The target is the flagellar secretion chaperone FliS from Betaproteobacteria: MYAATMFTPRRPGHHGAAGYQATGMEIQVAGADAHRLVSLLFEGFESSVADAQGAIIARDVDRKCRAITRAIRIVDEGLRAHLNMKAGGALAQDLAELYAYIVKRLTLANARNDSEMLAECKRLMQPLHEAWVAIGQQDQAR

The starting antibody Fv, numbered sequentially along each chain: VH: EVQLVESGGGLVQPGGSLRLSCAASGFTFNSYFMVWVRQAPGKGLEWVAFINLDGSEIYYADTMKGRFTISRDNSKNTLYLQMNSLRAEDTAVYYCTRRGPPSLNYTVWGQGTLVTVSS VL: DIQMTQSPSSLSASVGDRVTITCSASSSIYSVYWYQQKPGKSPKPWIYRTSNLESGVPSRFSGSGSGTDFTLTISSLQPEDFATYYCQHATLLTSTFGQGTKVEIK

Predicted starting complex, target first:
Amino acid sequence: MYAATMFTPRRPGHHGAAGYQATGMEIQVAGADAHRLVSLLFEGFESSVADAQGAIIARDVDRKCRAITRAIRIVDEGLRAHLNMKAGGALAQDLAELYAYIVKRLTLANARNDSEMLAECKRLMQPLHEAWVAIGQQDQAR
Amino acid sequence: EVQLVESGGGLVQPGGSLRLSCAASGFTFNSYFMVWVRQAPGKGLEWVAFINLDGSEIYYADTMKGRFTISRDNSKNTLYLQMNSLRAEDTAVYYCTRRGPPSLNYTVWGQGTLVTVSS
Amino acid sequence: DIQMTQSPSSLSASVGDRVTITCSASSSIYSVYWYQQKPGKSPKPWIYRTSNLESGVPSRFSGSGSGTDFTLTISSLQPEDFATYYCQHATLLTSTFGQGTKVEIK
């Protein structure tokens, strides 16, 4: 059972004194631009999946569940939410379908303690993260 | 070099069975969704079946449901199509193709294997 | 299920002609994918997400459209462009092809 407080930012657009240190995804955007926000989501996803894989090795069920739940929220509430506004049209639809698939696979990996399914999710996400970085470099480059 | 090579086609009588294979090389096979597409002689492309990375999610075109089984063996880098209860209208060249993120199009195609269903 | 209808089914054209192929979806979709196929060969990816040329595709090709109506255009037909072109609607899991448009030398 995940407490809602693990995933709820203490204050919109700000973090600090409330001390969100939990395994959940804190909104850590204070003045960051949209590209930076999405980069942080990709990085958080990768970190969360690695944490879950480590937890499976350590046979730490609570840590695994927290890490996978964090990964799911990053994809479902972070990455998918960003899509409806930035990419538009066809690309957003393609990505939304992939994100929905990844969320389903994370859920199954949690139920089955399946580290290979977690590795699958990382492999699927990696090209998206790389493409996102490339887009930011092109927008900043002239 | 990235390659997909189909095999196992041939002549079979109606009601018969065939098993097609698709050998993959030059890429990380278990990182791609795989698809069978067929093309009847002189006709267009028809999607047949989809399989996810580990084979746990599978979808078929309605006309093949119950008769065809897609599978994969990631340790052998091979995709399969088991075709049962074959009919004359199943006569086609069968292609395997891959799909991977972020693109939804089919980026690599084999050369195809011909299945002929005839008395 | 989305059905894809191409028009025309075939056409004859001369080198240098401007050629337009249309693809209509049975209901609104976000994009189409195009493939080129020459006789005896497997299909080649040609245009992705409506308007983006695959690597190696000549700039005389373009794609456009939205909603239910999409087009592939060849601005000045060349001998190597005589082939059959297919449009496709794809989701992550499934897809539907148009019936194809054969482009022939007049």

All structures and outcomes here are computed predictions, untested by experiment.

## Mutant 1: light S31I

Light S31I replaced a CDR-L1 serine that rested against target A90. Predicted affinity fell sharply, and the starting design remained the baseline. The mutant could not be placed reliably on the target, so its contacts are unknown; a branched side chain may have been too bulky here.

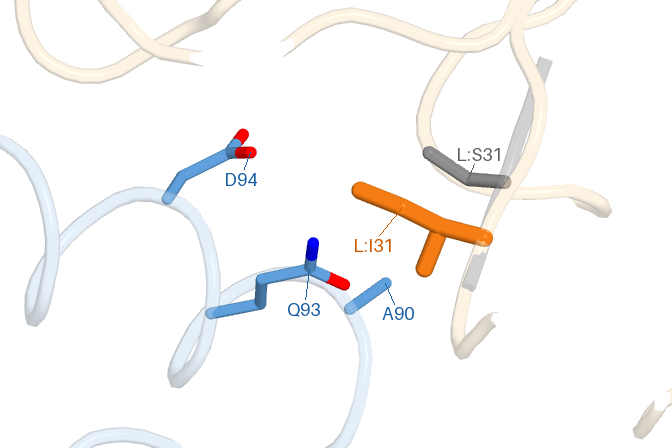
Light S31I is shown with target A90, Q93 and D94, with the old side chain gray, the new one orange and target residues blue. Dashes in these pictures mark polar contacts in a single prediction; the discussion ignores those that don't recur across predictions.

## Mutant 2: heavy S31N/light R49W

Heavy S31 had hydrogen-bonded to target R123, while light R49 lay against target A90 and L91. Given heavy S31N/light R49W, the antibody was expected to bind worse, and both changes were dropped. Light W49 kept the packing and added a hydrogen bond to target D94, but heavy N31 only grazed target R123, and heavy N30 lost its backbone bond to that arginine. This loosening may explain the loss, although neither change was tested alone.

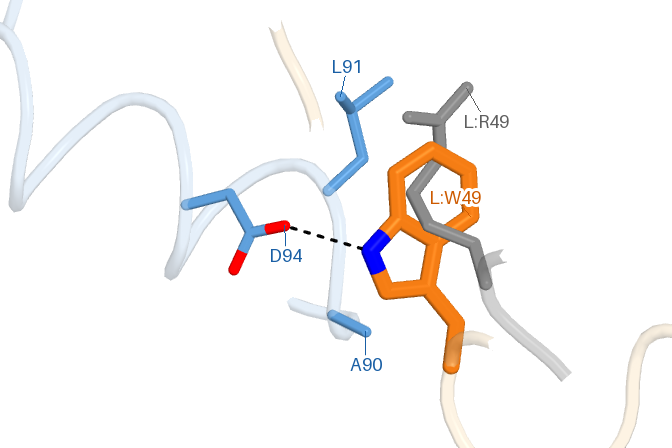
Light R49W is shown with target A90, L91 and D94.

## Mutant 3: heavy L53M/E57L

Heavy L53M/E57L altered CDR-H2, where the leucine packed against target E120 and L124 and the glutamate formed a salt bridge with target K104. Against the baseline, the pair was predicted to make a far poorer binder and was discarded. No dependable pose emerged. Disturbed packing or the loss of a polar partner for the lysine could have been responsible.

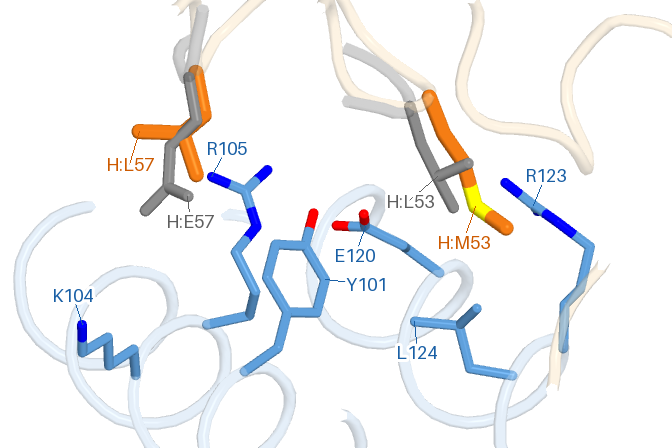
Heavy L53M/E57L is shown with target K104, R105, E120 and L124.

## Mutant 4: heavy F33M

Heavy F33M removed a CDR-H1 ring that sat against target Y101 and L124. It brought a large predicted loss of affinity and was rejected. The binding geometry was uncertain, but since methionine is also hydrophobic, the ring's flat, rigid shape probably mattered.

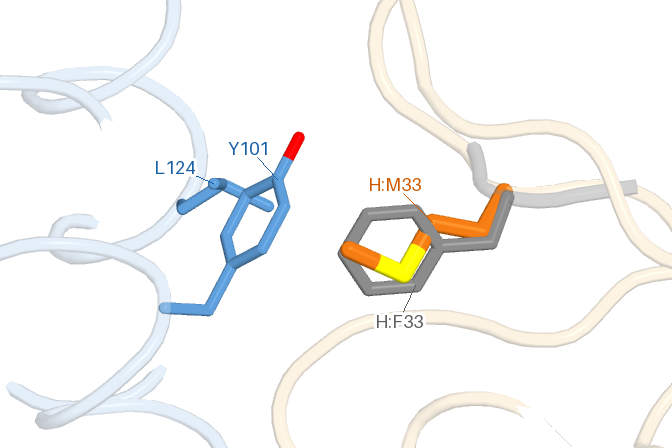
Heavy F33M is shown with target Y101 and L124.

## Mutant 5: light T91Y

Light T91Y enlarged a CDR-L3 residue that just brushed target E97. With it, the antibody was expected to bind worse, so threonine stayed. There was no trustworthy pose to explain why, though tyrosine may have crowded the loop.

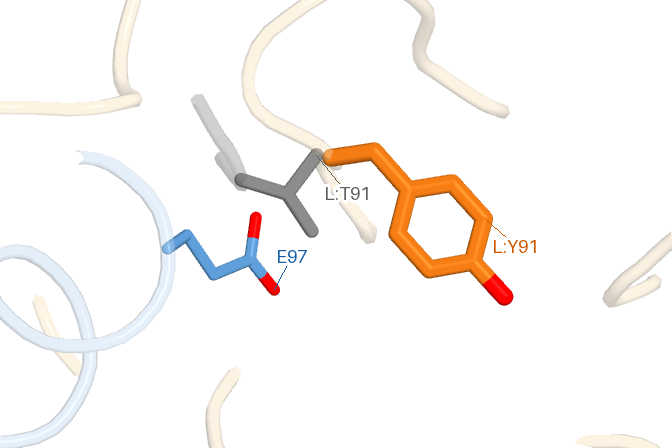
Light T91Y is shown with target E97.

## Mutant 6: heavy F33H/P101I

Heavy F33H/P101I replaced the ring against target Y101 and L124, along with a CDR-H3 proline that skimmed target L98, L124 and P127. The mutant was predicted to be a much poorer binder than the baseline and was set aside. Its placement was unresolved. A polar histidine may suit this hydrophobic patch badly, but its effect could not be separated from the proline change.

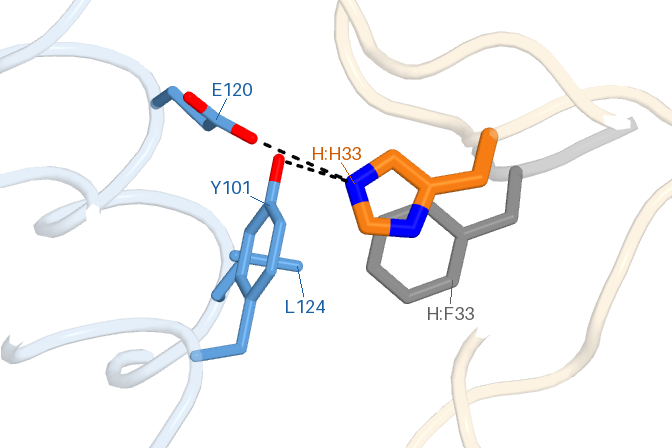
Heavy F33H is shown with target Y101, E120 and L124.

## Mutant 7: heavy F33L/N52I

Heavy F33L/N52I changed the same phenylalanine and a CDR-H2 asparagine that hydrogen-bonded to target Y101. Computed affinity dropped steeply, and the baseline stood. No reliable complex was obtained. Losing the hydrogen bond may have contributed, although every mutant lacking heavy F33 shared this large decline.

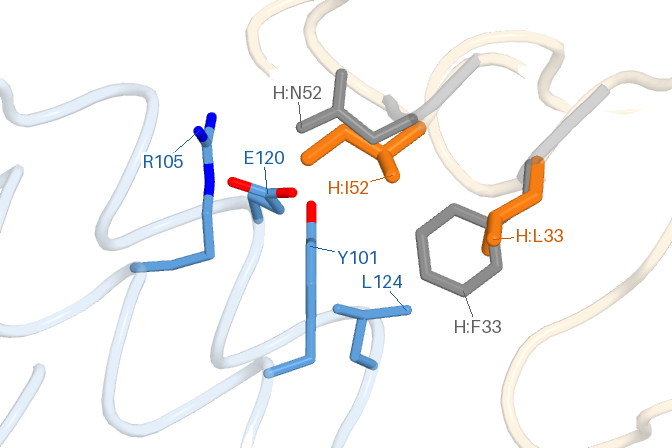
Heavy F33L/N52I is laid onto the earlier design's pose beside target Y101, R105, E120 and L124.

## Mutant 8: heavy P101N

Heavy P101N changed only the proline that lightly touched target L98, L124 and P127. Given this change, the antibody was expected to bind better, and it became the baseline. The asparagine hydrogen-bonded to the backbone of target L124, something proline cannot do. Heavy N30 also gained a hydrogen bond to target R123, and heavy D54 and P102 gained packing against target E120 and L95, respectively. The new donor or a freer loop may have improved the fit.

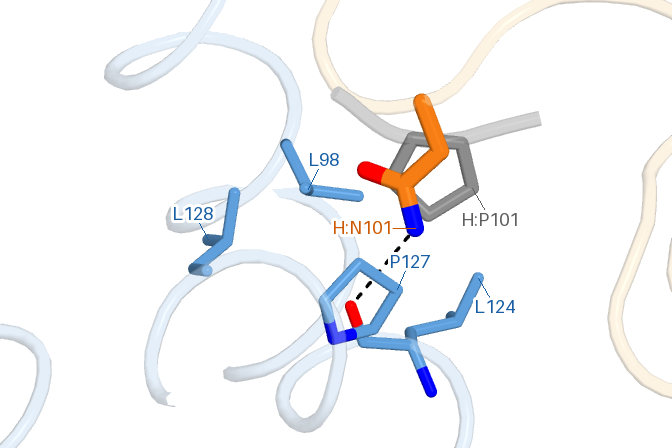
Heavy P101N is shown with target L98, L124, P127 and L128.

## Mutant 9: heavy D54I/light Y30R

Heavy D54 had a salt bridge with target R105 and both packing and a backbone hydrogen bond with target E120, whose like charge lay close by. Light Y30 leaned on target Q93. Heavy D54I/light Y30R was predicted to make a far better binder than the baseline, and both changes were carried forward.

Heavy I54 packed against target E116 and M117, while light R30 kept the contact with target Q93 and formed salt bridges with target D94 and E97. Heavy N52 gained a hydrogen bond to target E120, and heavy N30 lost its recent one to target R123. Relieving repulsion at one site and matching charge at the other could both have helped.

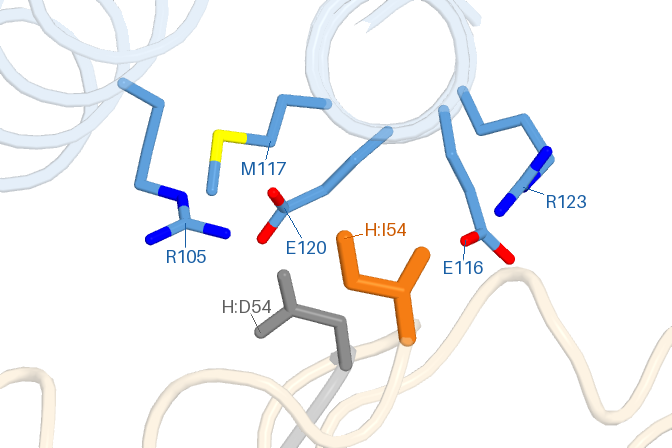
Heavy D54I is shown with target R105, E116, M117 and E120.

## Mutant 10: heavy S56D/P102I

Heavy S56D/P102I replaced a serine hydrogen-bonded to target R105 and a proline nestled against target L95 and L128. Predicted affinity rose, making this the new baseline. Heavy D56 formed a salt bridge with target R105. Heavy I102 and N101 both settled against target P127, and the asparagine lost its bond to the backbone of target L124, suggesting that bond was dispensable. Either charge pairing or repacking of CDR-H3 could account for the gain.

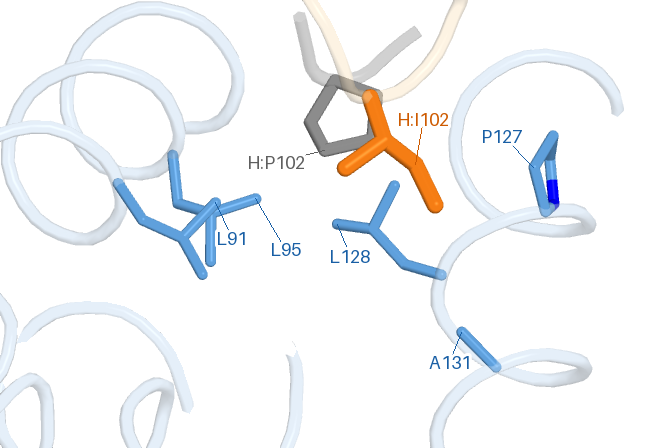
Heavy P102I is shown with target L95, P127 and L128.

## Mutant 11: heavy I54R/light R30G

In the baseline, heavy I54 lay against target E116, M117 and E120, and light R30 touched target A90 and Q93 while bridging to D94 and E97. With heavy I54R/light R30G, the antibody was expected to bind worse, and neither was kept. Heavy R54 gained a salt bridge with target D114 but approached the like charge of target R105. Light G30 made no salt bridges, and heavy I102 left target P127. Repulsion and lost charge pairing were both plausible causes.

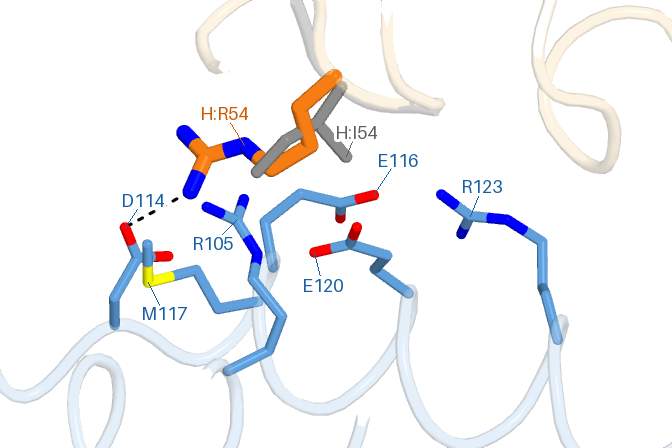
Heavy I54R is shown with target R105, D114, E116 and M117.

## Mutant 12: heavy E57Y

Heavy E57Y replaced a glutamate that by now formed salt bridges with target K104 and R105. It was predicted to leave binding about level with the baseline and was not adopted. The tyrosine packed against target Y101 and hydrogen-bonded to target K104, perhaps offsetting the lost charge. Meanwhile, heavy D56 neared the like charge of target E120, and heavy I102 lost its packing against target P127.

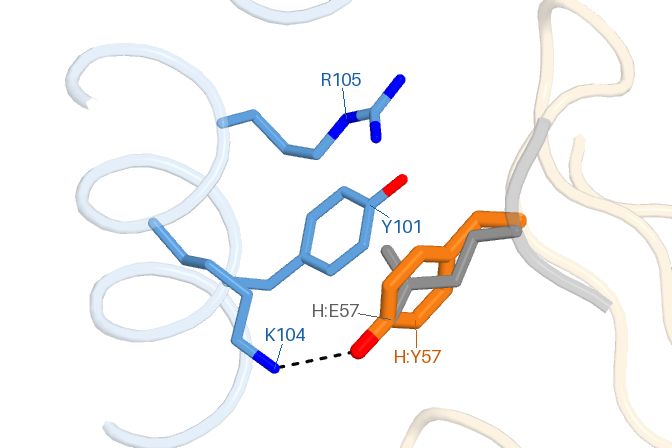
Heavy E57Y is shown with target Y101, K104 and R105.

## Mutant 13: heavy D56S/L104G

Heavy D56S/L104G reverted the aspartate paired with target R105 and removed a leucine side chain touching target D94. Predicted affinity was roughly unchanged, and the baseline stayed. The serine hydrogen-bonded to target R105, the glycine made no lasting contact, and heavy N101 and I102 shifted from target P127 to L124 and L95, respectively. Neither replaced side chain seemed essential, hinting, without proof, that heavy P102I mattered in mutant 10.

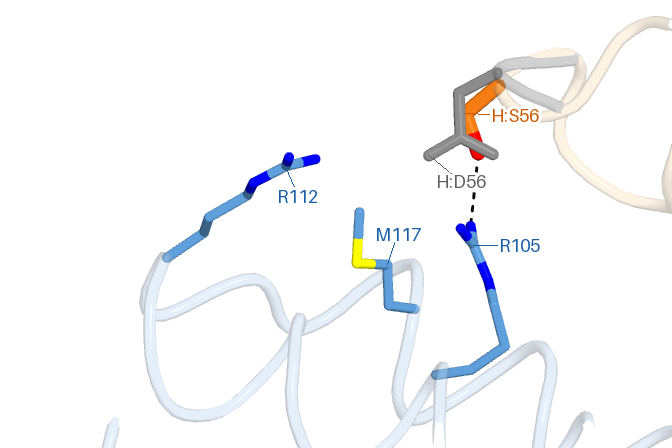
Heavy D56S is shown with target R105, R112 and M117.

## Mutant 14: light Y33R/T91V

Light Y33R/T91V changed a tyrosine hydrogen-bonded to target D94 and the threonine grazing target E97. Given both, the antibody was expected to bind about as well, and neither was retained. Light R33 formed a salt bridge with target D94, perhaps adding little because light R30 already paired with that acid. Light V91 still only grazed target E97; its threonine-like size may explain why it was tolerated where tyrosine was not.

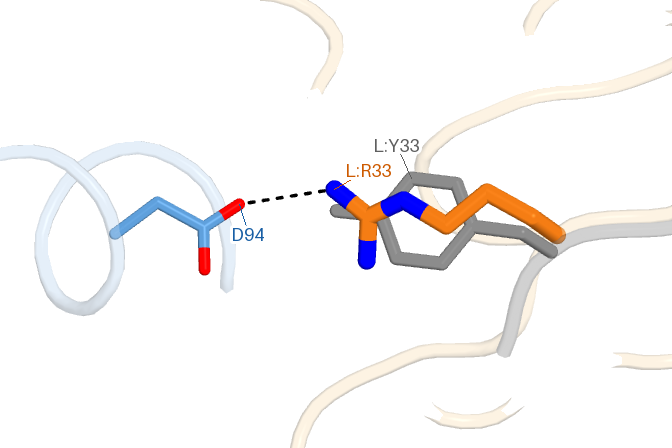
Light Y33R is shown with target D94.

## Mutant 15: heavy E57D

Heavy E57D shortened the acid that reached target K104 and R105. It was predicted to give an essentially unchanged binder, so glutamate remained. The aspartate traded those salt bridges for a hydrogen bond to target Y101. Together with heavy E57Y, this suggested that several kinds of polar contact serve here.

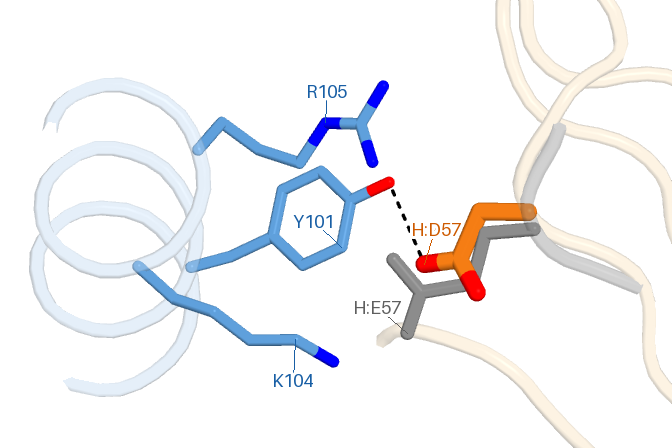
Heavy E57D is shown with target Y101, K104 and R105.

## Mutant 16: heavy L53I

Heavy L53I reshaped the side chain lying against target E120 and L124. Computed affinity stayed near parity, and the change was not taken forward. Isoleucine kept the same packing partners, probably explaining the tolerance. Heavy N30 lost its backbone bond to target R123, while heavy S31 packed against that arginine and heavy D56 gained a salt bridge with target R112.

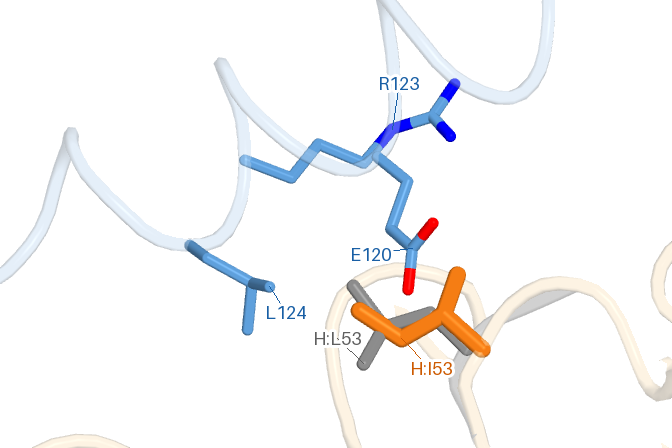
Heavy L53I is shown with target E120, R123 and L124.

## What the predictions favor

The best design was mutant 10, carrying heavy D54I/S56D/P101N/P102I and light Y30R. It had a confidently modelled interface and was predicted to bind far better than the start.

Its sequence: VH: EVQLVESGGGLVQPGGSLRLSCAASGFTFNSYFMVWVRQAPGKGLEWVAFINLIGDEIYYADTMKGRFTISRDNSKNTLYLQMNSLRAEDTAVYYCTRRGNISLNYTVWGQGTLVTVSS VL: DIQMTQSPSSLSASVGDRVTITCSASSSIRSVYWYQQKPGKSPKPWIYRTSNLESGVPSRFSGSGSGTDFTLTISSLQPEDFATYYCQHATLLTSTFGQGTKVEIK

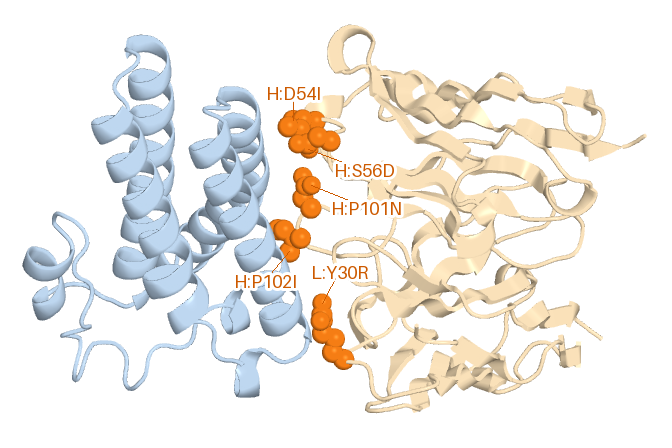
The final complex is shown with the target pale blue, the binder pale orange and side chains that differ from the start as orange spheres.

The predictions favor a hydrophobic center over target Y101 and L124, with phenylalanine at heavy 33 and leucine or isoleucine at heavy 53. Heavy N52 and light L92 and L93 also met target Y101, though their individual worth was not tested. In CDR-H3, they favor asparagine at heavy 101, the only change to improve predicted binding alone, beside isoleucine at heavy 102 near target P127.

Around that center, they favor arginine at light 30 facing target D94 and E97, and an uncharged, hydrophobic residue at heavy 54 against target E116, M117 and E120, although these positions were only ever changed together. Heavy 56 and 57, near target K104 and R105, accepted either acidic or neutral hydrogen-bonding side chains.

The predictions argue against replacing heavy F33 or placing bulky residues at light 31 or 91. With less certainty about individual causes, they also disfavor either charge at heavy 54, glycine at light 30, and the pairs heavy L53M/E57L and heavy S31N/light R49W.